Q: The target is the HTH-type transcriptional regulator SarZ, with this sequence: MNNSILDGQLCFSLYSVSNALTRQYRPFLKEFDLTYPQFVVLLALYDQDNISLKELGEKTLFDSGTLTPLVQKLEAKEFLNRVSIAEDERVKKVILTDKARELKDQILDIPNQMRCSMRMSDEELATLKQLSKNLLQDL

The starting nanobody, numbered sequentially rather than by an antibody scheme, is: QVQLQESGGGLVQAGGSLRLSCAASGSVSSDAYMGWYRQAPGKQREFVAISKGDNTNYAGSVKGRFTISRDNAKNTVYLQMNSLEPEDTAVYYCNVGQSDNAYWGQGTQVTVSA

This is the structural model for those sequences.
Amino acid sequence: MNNSILDGQLCFSLYSVSNALTRQYRPFLKEFDLTYPQFVVLLALYDQDNISLKELGEKTLFDSGTLTPLVQKLEAKEFLNRVSIAEDERVKKVILTDKARELKDQILDIPNQMRCSMRMSDEELATLKQLSKNLLQDL
Amino acid sequence: QVQLQESGGGLVQAGGSLRLSCAASGSVSSDAYMGWYRQAPGKQREFVAISKGDNTNYAGSVKGRFTISRDNAKNTVYLQMNSLEPEDTAVYYCNVGQSDNAYWGQGTQVTVSA
């Protein structure tokens, strides 16, 4: 038997790819004092600022138990503020700070820098992205 | 621990060429990210070009004009800059990324006159 049980498992393949890809971001993200999940939250806010935590959860696909600590950490790092709507303290908007806006172009360019870590062609990556989206819909 | 020293900057007329070099001292993996960034006056530092192994990538504004190359035996990365434009005027920084760390050089000035 030349194959391990792990090599035959799709779940291990996806898990390993996610972990390996996340590790490749570390030298780029360390310059901004960001973790990969915090980076994902910022990407969503760069796309659309001044949104609720619910809307942010929908964009990032993080549940509230994951998202709230991420937002708290980013607020403590001065990347964003949570702002209450005047009449309804249950509704908070997440708004980028000047610090985050000044860093936008640098942070948005990290995925472009990361492209060189992947030997696959643009066409192969597009296919992988589509297959991953299809799988995610079933789950 | 990695120390980086850029060279090759200078003054050039629009349409001209320059070649930047960056020598790394210390332990640099052959699979490390090595790249070039630039910062124009009053602007944020921006990505120019990067390599990892045999793979390269470029900022859209320099693609086709700039070429990154790398000599792992000498721990040196190069940036060949052709068809230079005044908008390319900036301090150019060498960068190495490996493990969880990024290392930066002191920068070399490139000035492109109209």

A: All structures and outcomes here are computed rather than measured, with each effect coming from a comparison of predicted interfaces.

Q: What happens on changing the binder's lysine 52 to serine, in CDR2? What does the lysine touch?

A: The starting design has no reliable pose, so its contacts are unknown. Predicted binding is weaker with serine. The variant has no reliable pose either, leaving the loss unexplained, and Lys52 stays.

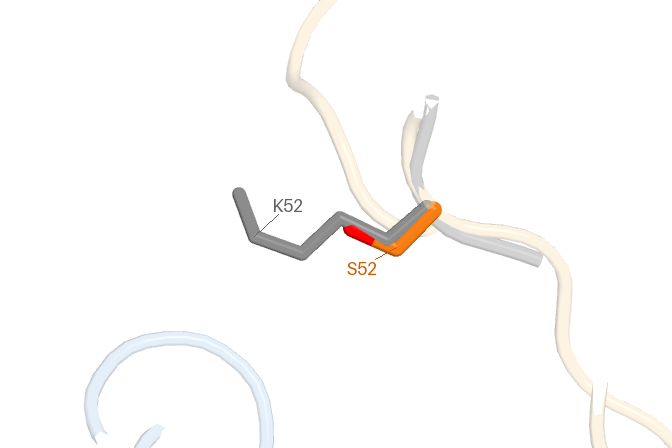
Lysine 52 to serine, with the old binder laid onto the new pose and no target residue near enough to draw; close-ups show old side chains in gray, new ones in orange and target residues in blue. These views use one predicted model apiece and draw its polar contacts as dashes; the text counts only contacts that most of the models share.

Q: What about serine 99 to threonine, in CDR3, also without known contacts?

A: Predicted binding is about the same. The extra methyl group leaves the pose uncertain and is not kept.

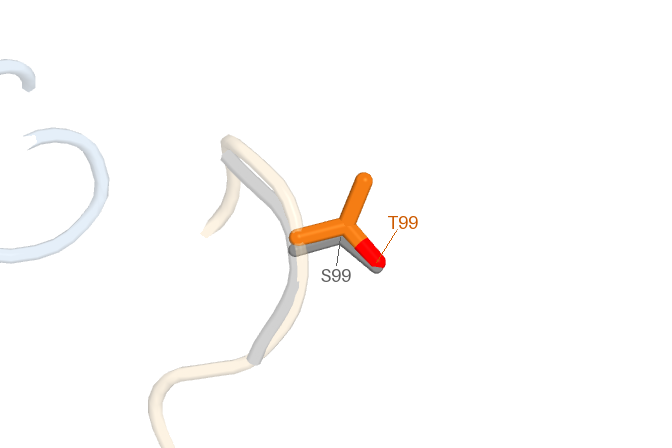
Serine 99 to threonine, with no target residue close enough to show.

Q: And asparagine 101 to histidine, in the same unplaced loop?

A: There is little change in predicted binding. Trading an amide for a ring does not settle the pose, so the starting design remains the current lead.

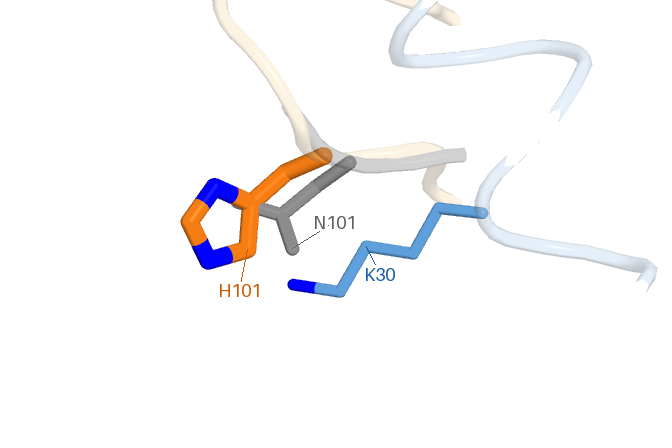
Asparagine 101 to histidine, with the target's Lys30.

Q: Isoleucine 50 in CDR2 has no assigned partners yet. How does serine fare there?

A: It gives weaker predicted binding and is dropped. Losing hydrophobic surface may matter, but with the pose still uncertain, that is a guess.

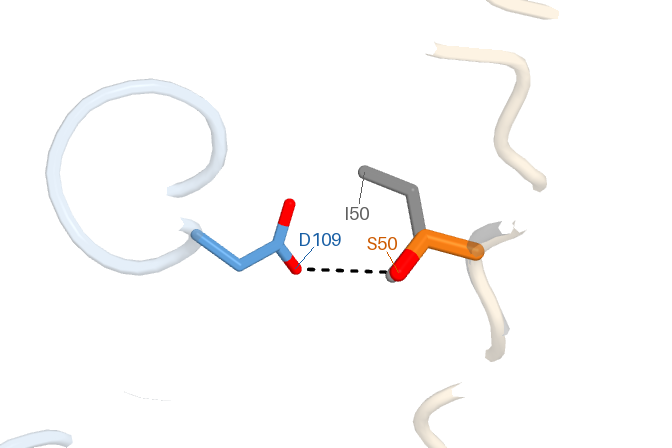
Isoleucine 50 to serine near the target's Asp109, with the old binder laid onto the new pose.

Q: What about tyrosine 33 to phenylalanine, in CDR1, where the tyrosine's contacts are likewise unknown?

A: Predicted binding is stronger, and this variant becomes the current lead. A credible pose appears, with Phe33 against the target's Gln24, Phe28 and Cys116. Only a hydroxyl has been removed, which suggests that this largely nonpolar patch suits an aromatic ring without a polar tip.

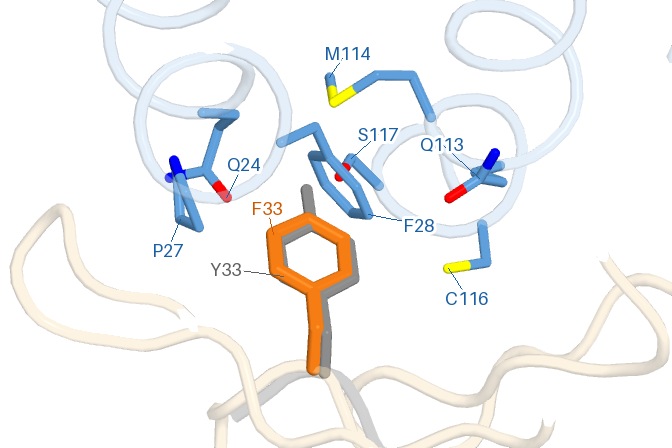
Tyrosine 33 to phenylalanine, among target residues including Gln24, Phe28 and Cys116.

Q: In that pose, the binder's Ile50 rests against the target's Phe28, Gln113 and Cys116. What does isoleucine 50 to glutamate do?

A: Predicted binding becomes much weaker, and the pose is no longer dependable. Burying a carboxylate beside the target's Phe28 and Cys116 would probably be costly. Ile50 stays.

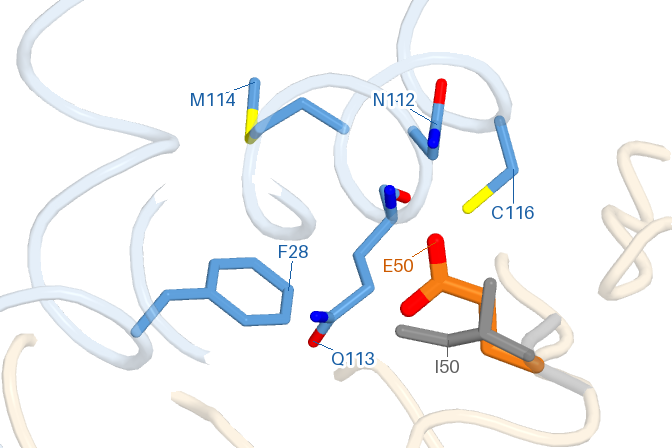
Isoleucine 50 to glutamate, laid onto the earlier pose near the target's Phe28, Gln113 and Cys116.

Q: And phenylalanine 33 to isoleucine, replacing the ring that meets the target's Gln24, Phe28 and Cys116?

A: This variant is far weaker in predicted binding and cannot be placed reliably. Isoleucine is hydrophobic too, so the patch seems to need the ring's reach or flat face. Phe33 is retained.

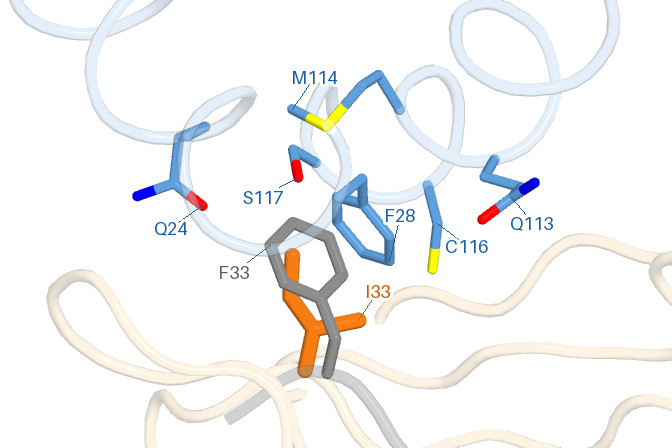
Phenylalanine 33 to isoleucine, with target residues including Gln24, Phe28 and Cys116.

Q: Glycine 97 in CDR3 only grazes the target's Pro27. What if it becomes glutamate?

A: Predicted binding is much weaker, with no trustworthy pose, and the substitution is discarded. Charge repulsion is a possible cause, since the target's Glu31 lies about one helical turn from Pro27.

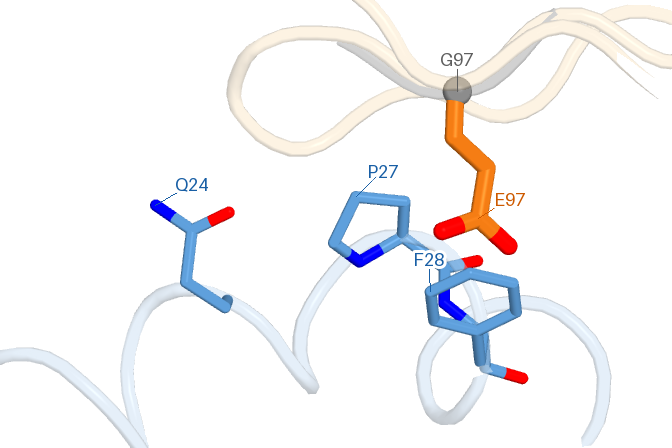
Glycine 97 to glutamate, laid onto the earlier pose beside the target's Gln24, Pro27 and Phe28.

Q: How does isoleucine 50 to tyrosine fare, at the contact with the target's Phe28, Gln113 and Cys116?

A: Far weaker predicted binding results, and the pose becomes uncertain. Tyrosine may be too bulky or too polar at its tip. Together with serine and glutamate, it points to a preference for a medium-sized nonpolar side chain, and isoleucine remains.

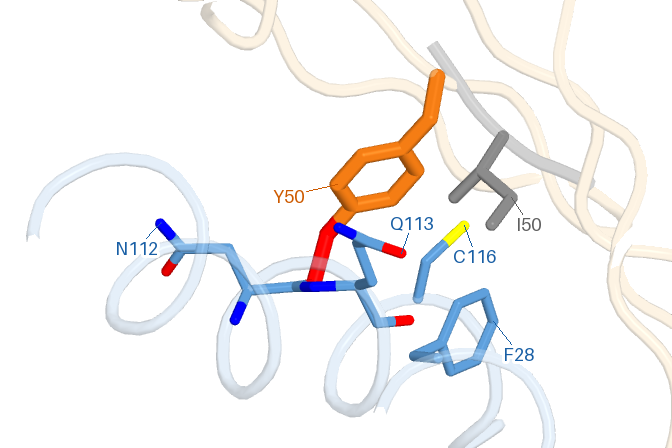
Isoleucine 50 to tyrosine, with the target's Phe28, Asn112, Gln113 and Cys116.

Q: The binder's Lys52 lies against the target's Ser117. What about lysine 52 to histidine?

A: Predicted binding is weaker, and no firm pose emerges. Both histidine and serine lack lysine's length and dependable positive charge, but this one contact cannot show which property matters. The current lead keeps lysine.

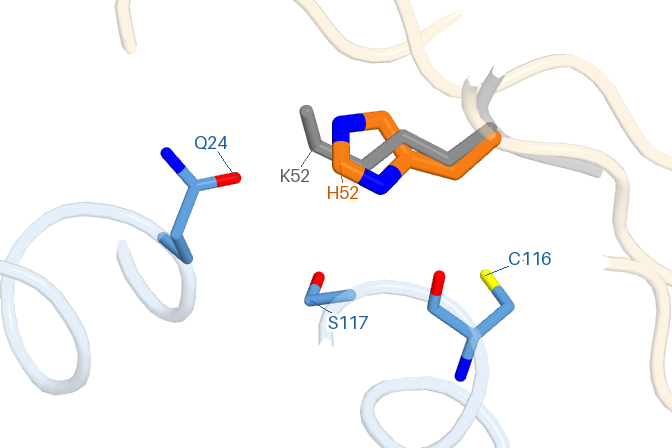
Lysine 52 to histidine, laid onto the earlier pose near the target's Gln24, Cys116 and Ser117.

Q: Asparagine 55 in CDR2 touches the target's Cys116 and hydrogen-bonds to its backbone. What does methionine do there?

A: It makes predicted binding stronger, and the variant is the new current lead. The hydrogen bond goes, but Met55 lies against the target's Cys116 and Arg119, and the binder's Asp54 gains a salt bridge with Arg119. The binder's Phe33 and Ile50 meanwhile lose contact with Cys116. The flexible nonpolar chain and the neighboring charge pair plausibly outweigh those losses.

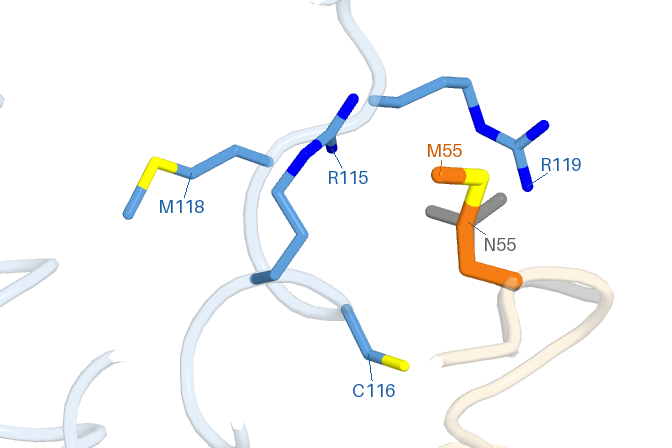
Asparagine 55 to methionine, with the target's Arg115, Cys116, Met118 and Arg119.

Q: Aspartate 100 in CDR3 contacts the target's Arg26 and forms a salt bridge with it. What about aspartate 100 to serine?

A: Predicted binding hardly moves. Ser100 still touches Arg26 without the salt bridge, so that charge pair appears to add little, perhaps because it is exposed to water. The substitution is not adopted.

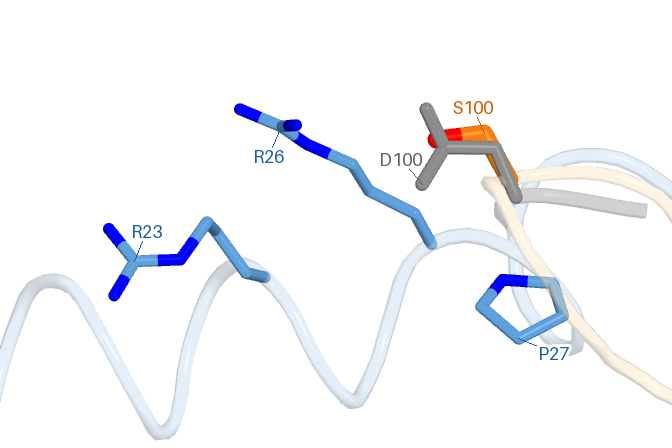
Aspartate 100 to serine, with the target's Arg23, Arg26 and Pro27.

Q: The binder's Phe33 now sits against the target's Phe28. How does phenylalanine 33 to leucine compare?

A: It is much weaker in predicted binding and has no convincing pose. Neither leucine nor isoleucine stands in for the ring, which supports the inference that aromatic shape matters here. Phe33 stays.

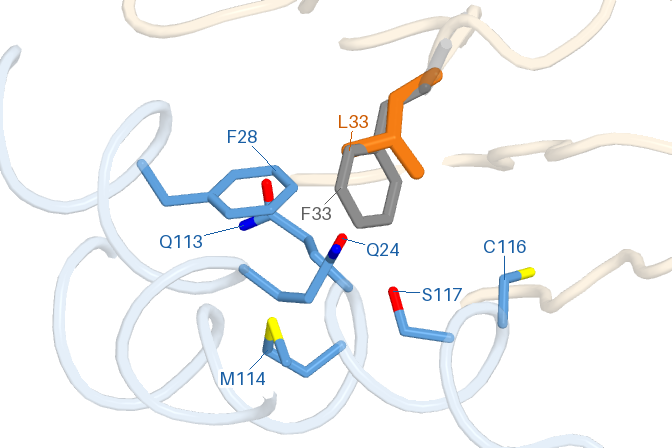
Phenylalanine 33 to leucine, with target residues including Phe28, Met114 and Cys116.

Q: What about serine 51 to leucine, in CDR2, where serine just brushes the target's Cys116?

A: Predicted binding is essentially unchanged. Leu51 makes the same marginal contact, so its added bulk probably points away from the interface. Serine is kept.

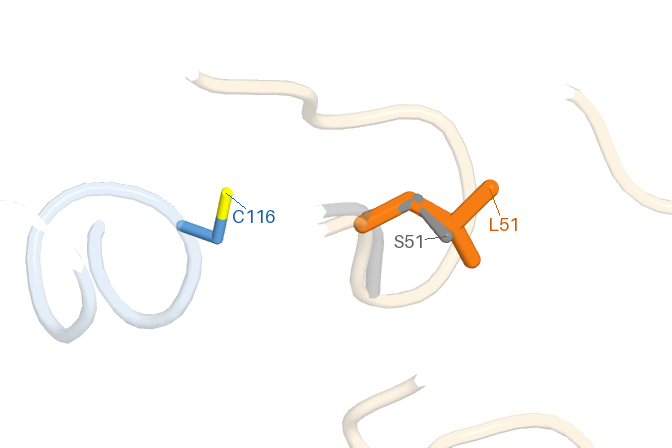
Serine 51 to leucine, beside the target's Cys116.

Q: And glycine 97 to lysine, where glycine still makes only faint contact with the target's Pro27?

A: Predicted binding is far stronger, making this variant the current lead. Lys97 runs along the target's Pro27 and Phe28 and forms a salt bridge with Glu31. The binder's Phe33 and Ile50 regain contact with the target's Cys116, while its Asp100 loses the salt bridge to Arg26. Lysine probably suits this spot because its hydrocarbon stem covers nonpolar surface and its tip reaches an opposite charge. That also fits the result with glutamate, which carries the same charge as Glu31.

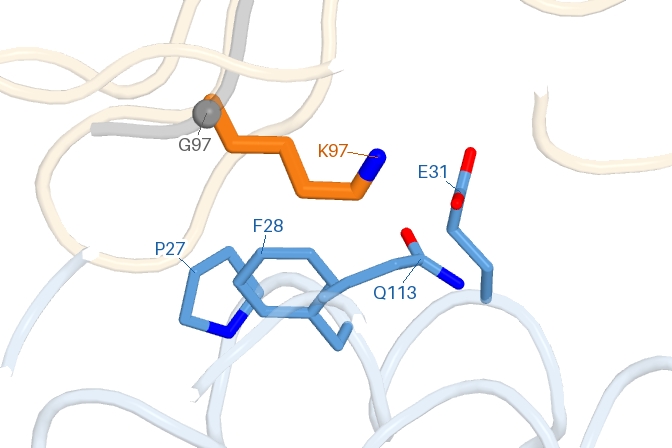
Glycine 97 to lysine, with the target's Pro27, Phe28, Glu31 and Gln113.

Q: What does serine 51 to alanine do to that light contact with the target's Cys116?

A: Predicted binding stays about level. Ala51 also just skims Cys116, and the binder's Asp100 recovers its salt bridge with the target's Arg26 to no evident benefit. Position 51 seems tolerant, and the current lead stands.

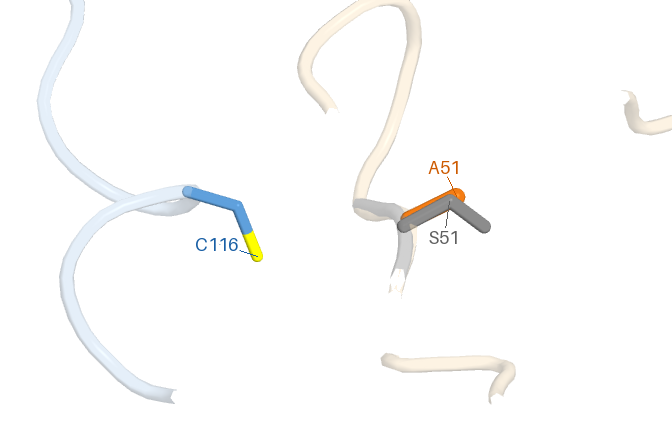
Serine 51 to alanine, beside the target's Cys116.

Q: In the current lead, Asp100 touches the target's Arg26 without a salt bridge. What about aspartate 100 to threonine?

A: No real difference shows in predicted binding. Thr100 keeps the contact, as serine does, again suggesting that the charge is dispensable. The substitution is not carried forward.

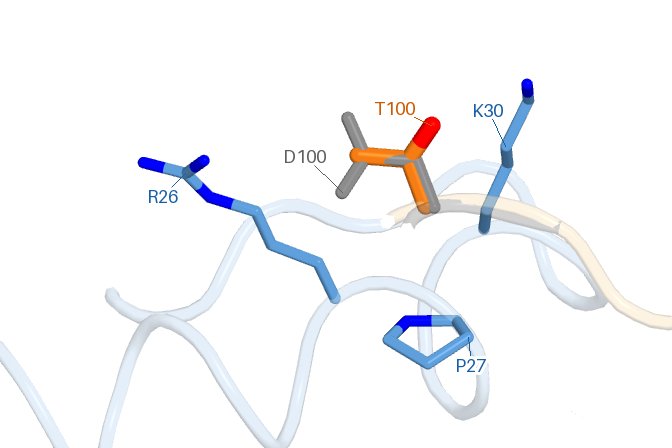
Aspartate 100 to threonine, with the target's Arg26, Pro27 and Lys30.

Q: Which design is best overall?

A: It carries tyrosine 33 to phenylalanine, asparagine 55 to methionine and glycine 97 to lysine. Its predicted binding is far stronger than the starting design's, and its interface is modelled with confidence.

Its sequence is: QVQLQESGGGLVQAGGSLRLSCAASGSVSSDAFMGWYRQAPGKQREFVAISKGDMTNYAGSVKGRFTISRDNAKNTVYLQMNSLEPEDTAVYYCNVKQSDNAYWGQGTQVTVSA

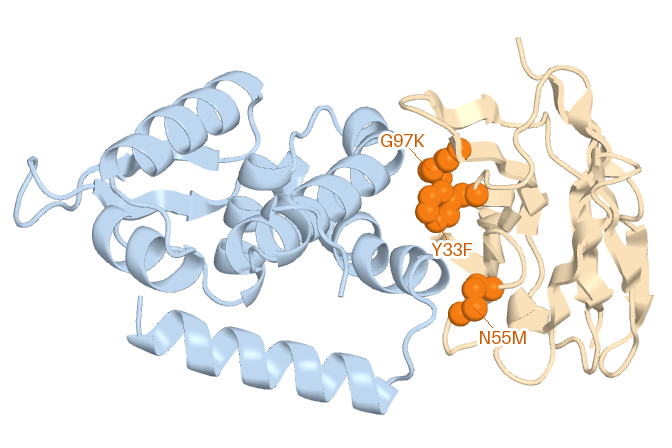
The whole final complex, with the target pale blue, the binder pale orange and the side chains that differ from the start as orange spheres.

Q: What does this target want from a binder?

A: The predictions favor a nonpolar center over the target's Phe28 and Cys116, supplied by the binder's aromatic Phe33 and medium-sized Ile50. On one side they favor a long, positive side chain at binder position 97, reaching the target's Glu31. On the other they favor Met55 and Asp54 against the target's Arg119, with Lys52 retained beside its Ser117.

The modelled interface also includes hydrogen bonds from the binder's Tyr37, Gln44, Asn57 and Trp104 to the target's Gln113, Gln106, Asn112 and Glu31, respectively, though no variant tests them. Binder positions 51 and 100 tolerate the changes tried, as do 99 and 101 in the uncertain starting design.

The predictions argue against tyrosine or branched aliphatic residues at binder position 33, polar, charged or bulky replacements at 50, serine or histidine at 52, and a negative charge at 97.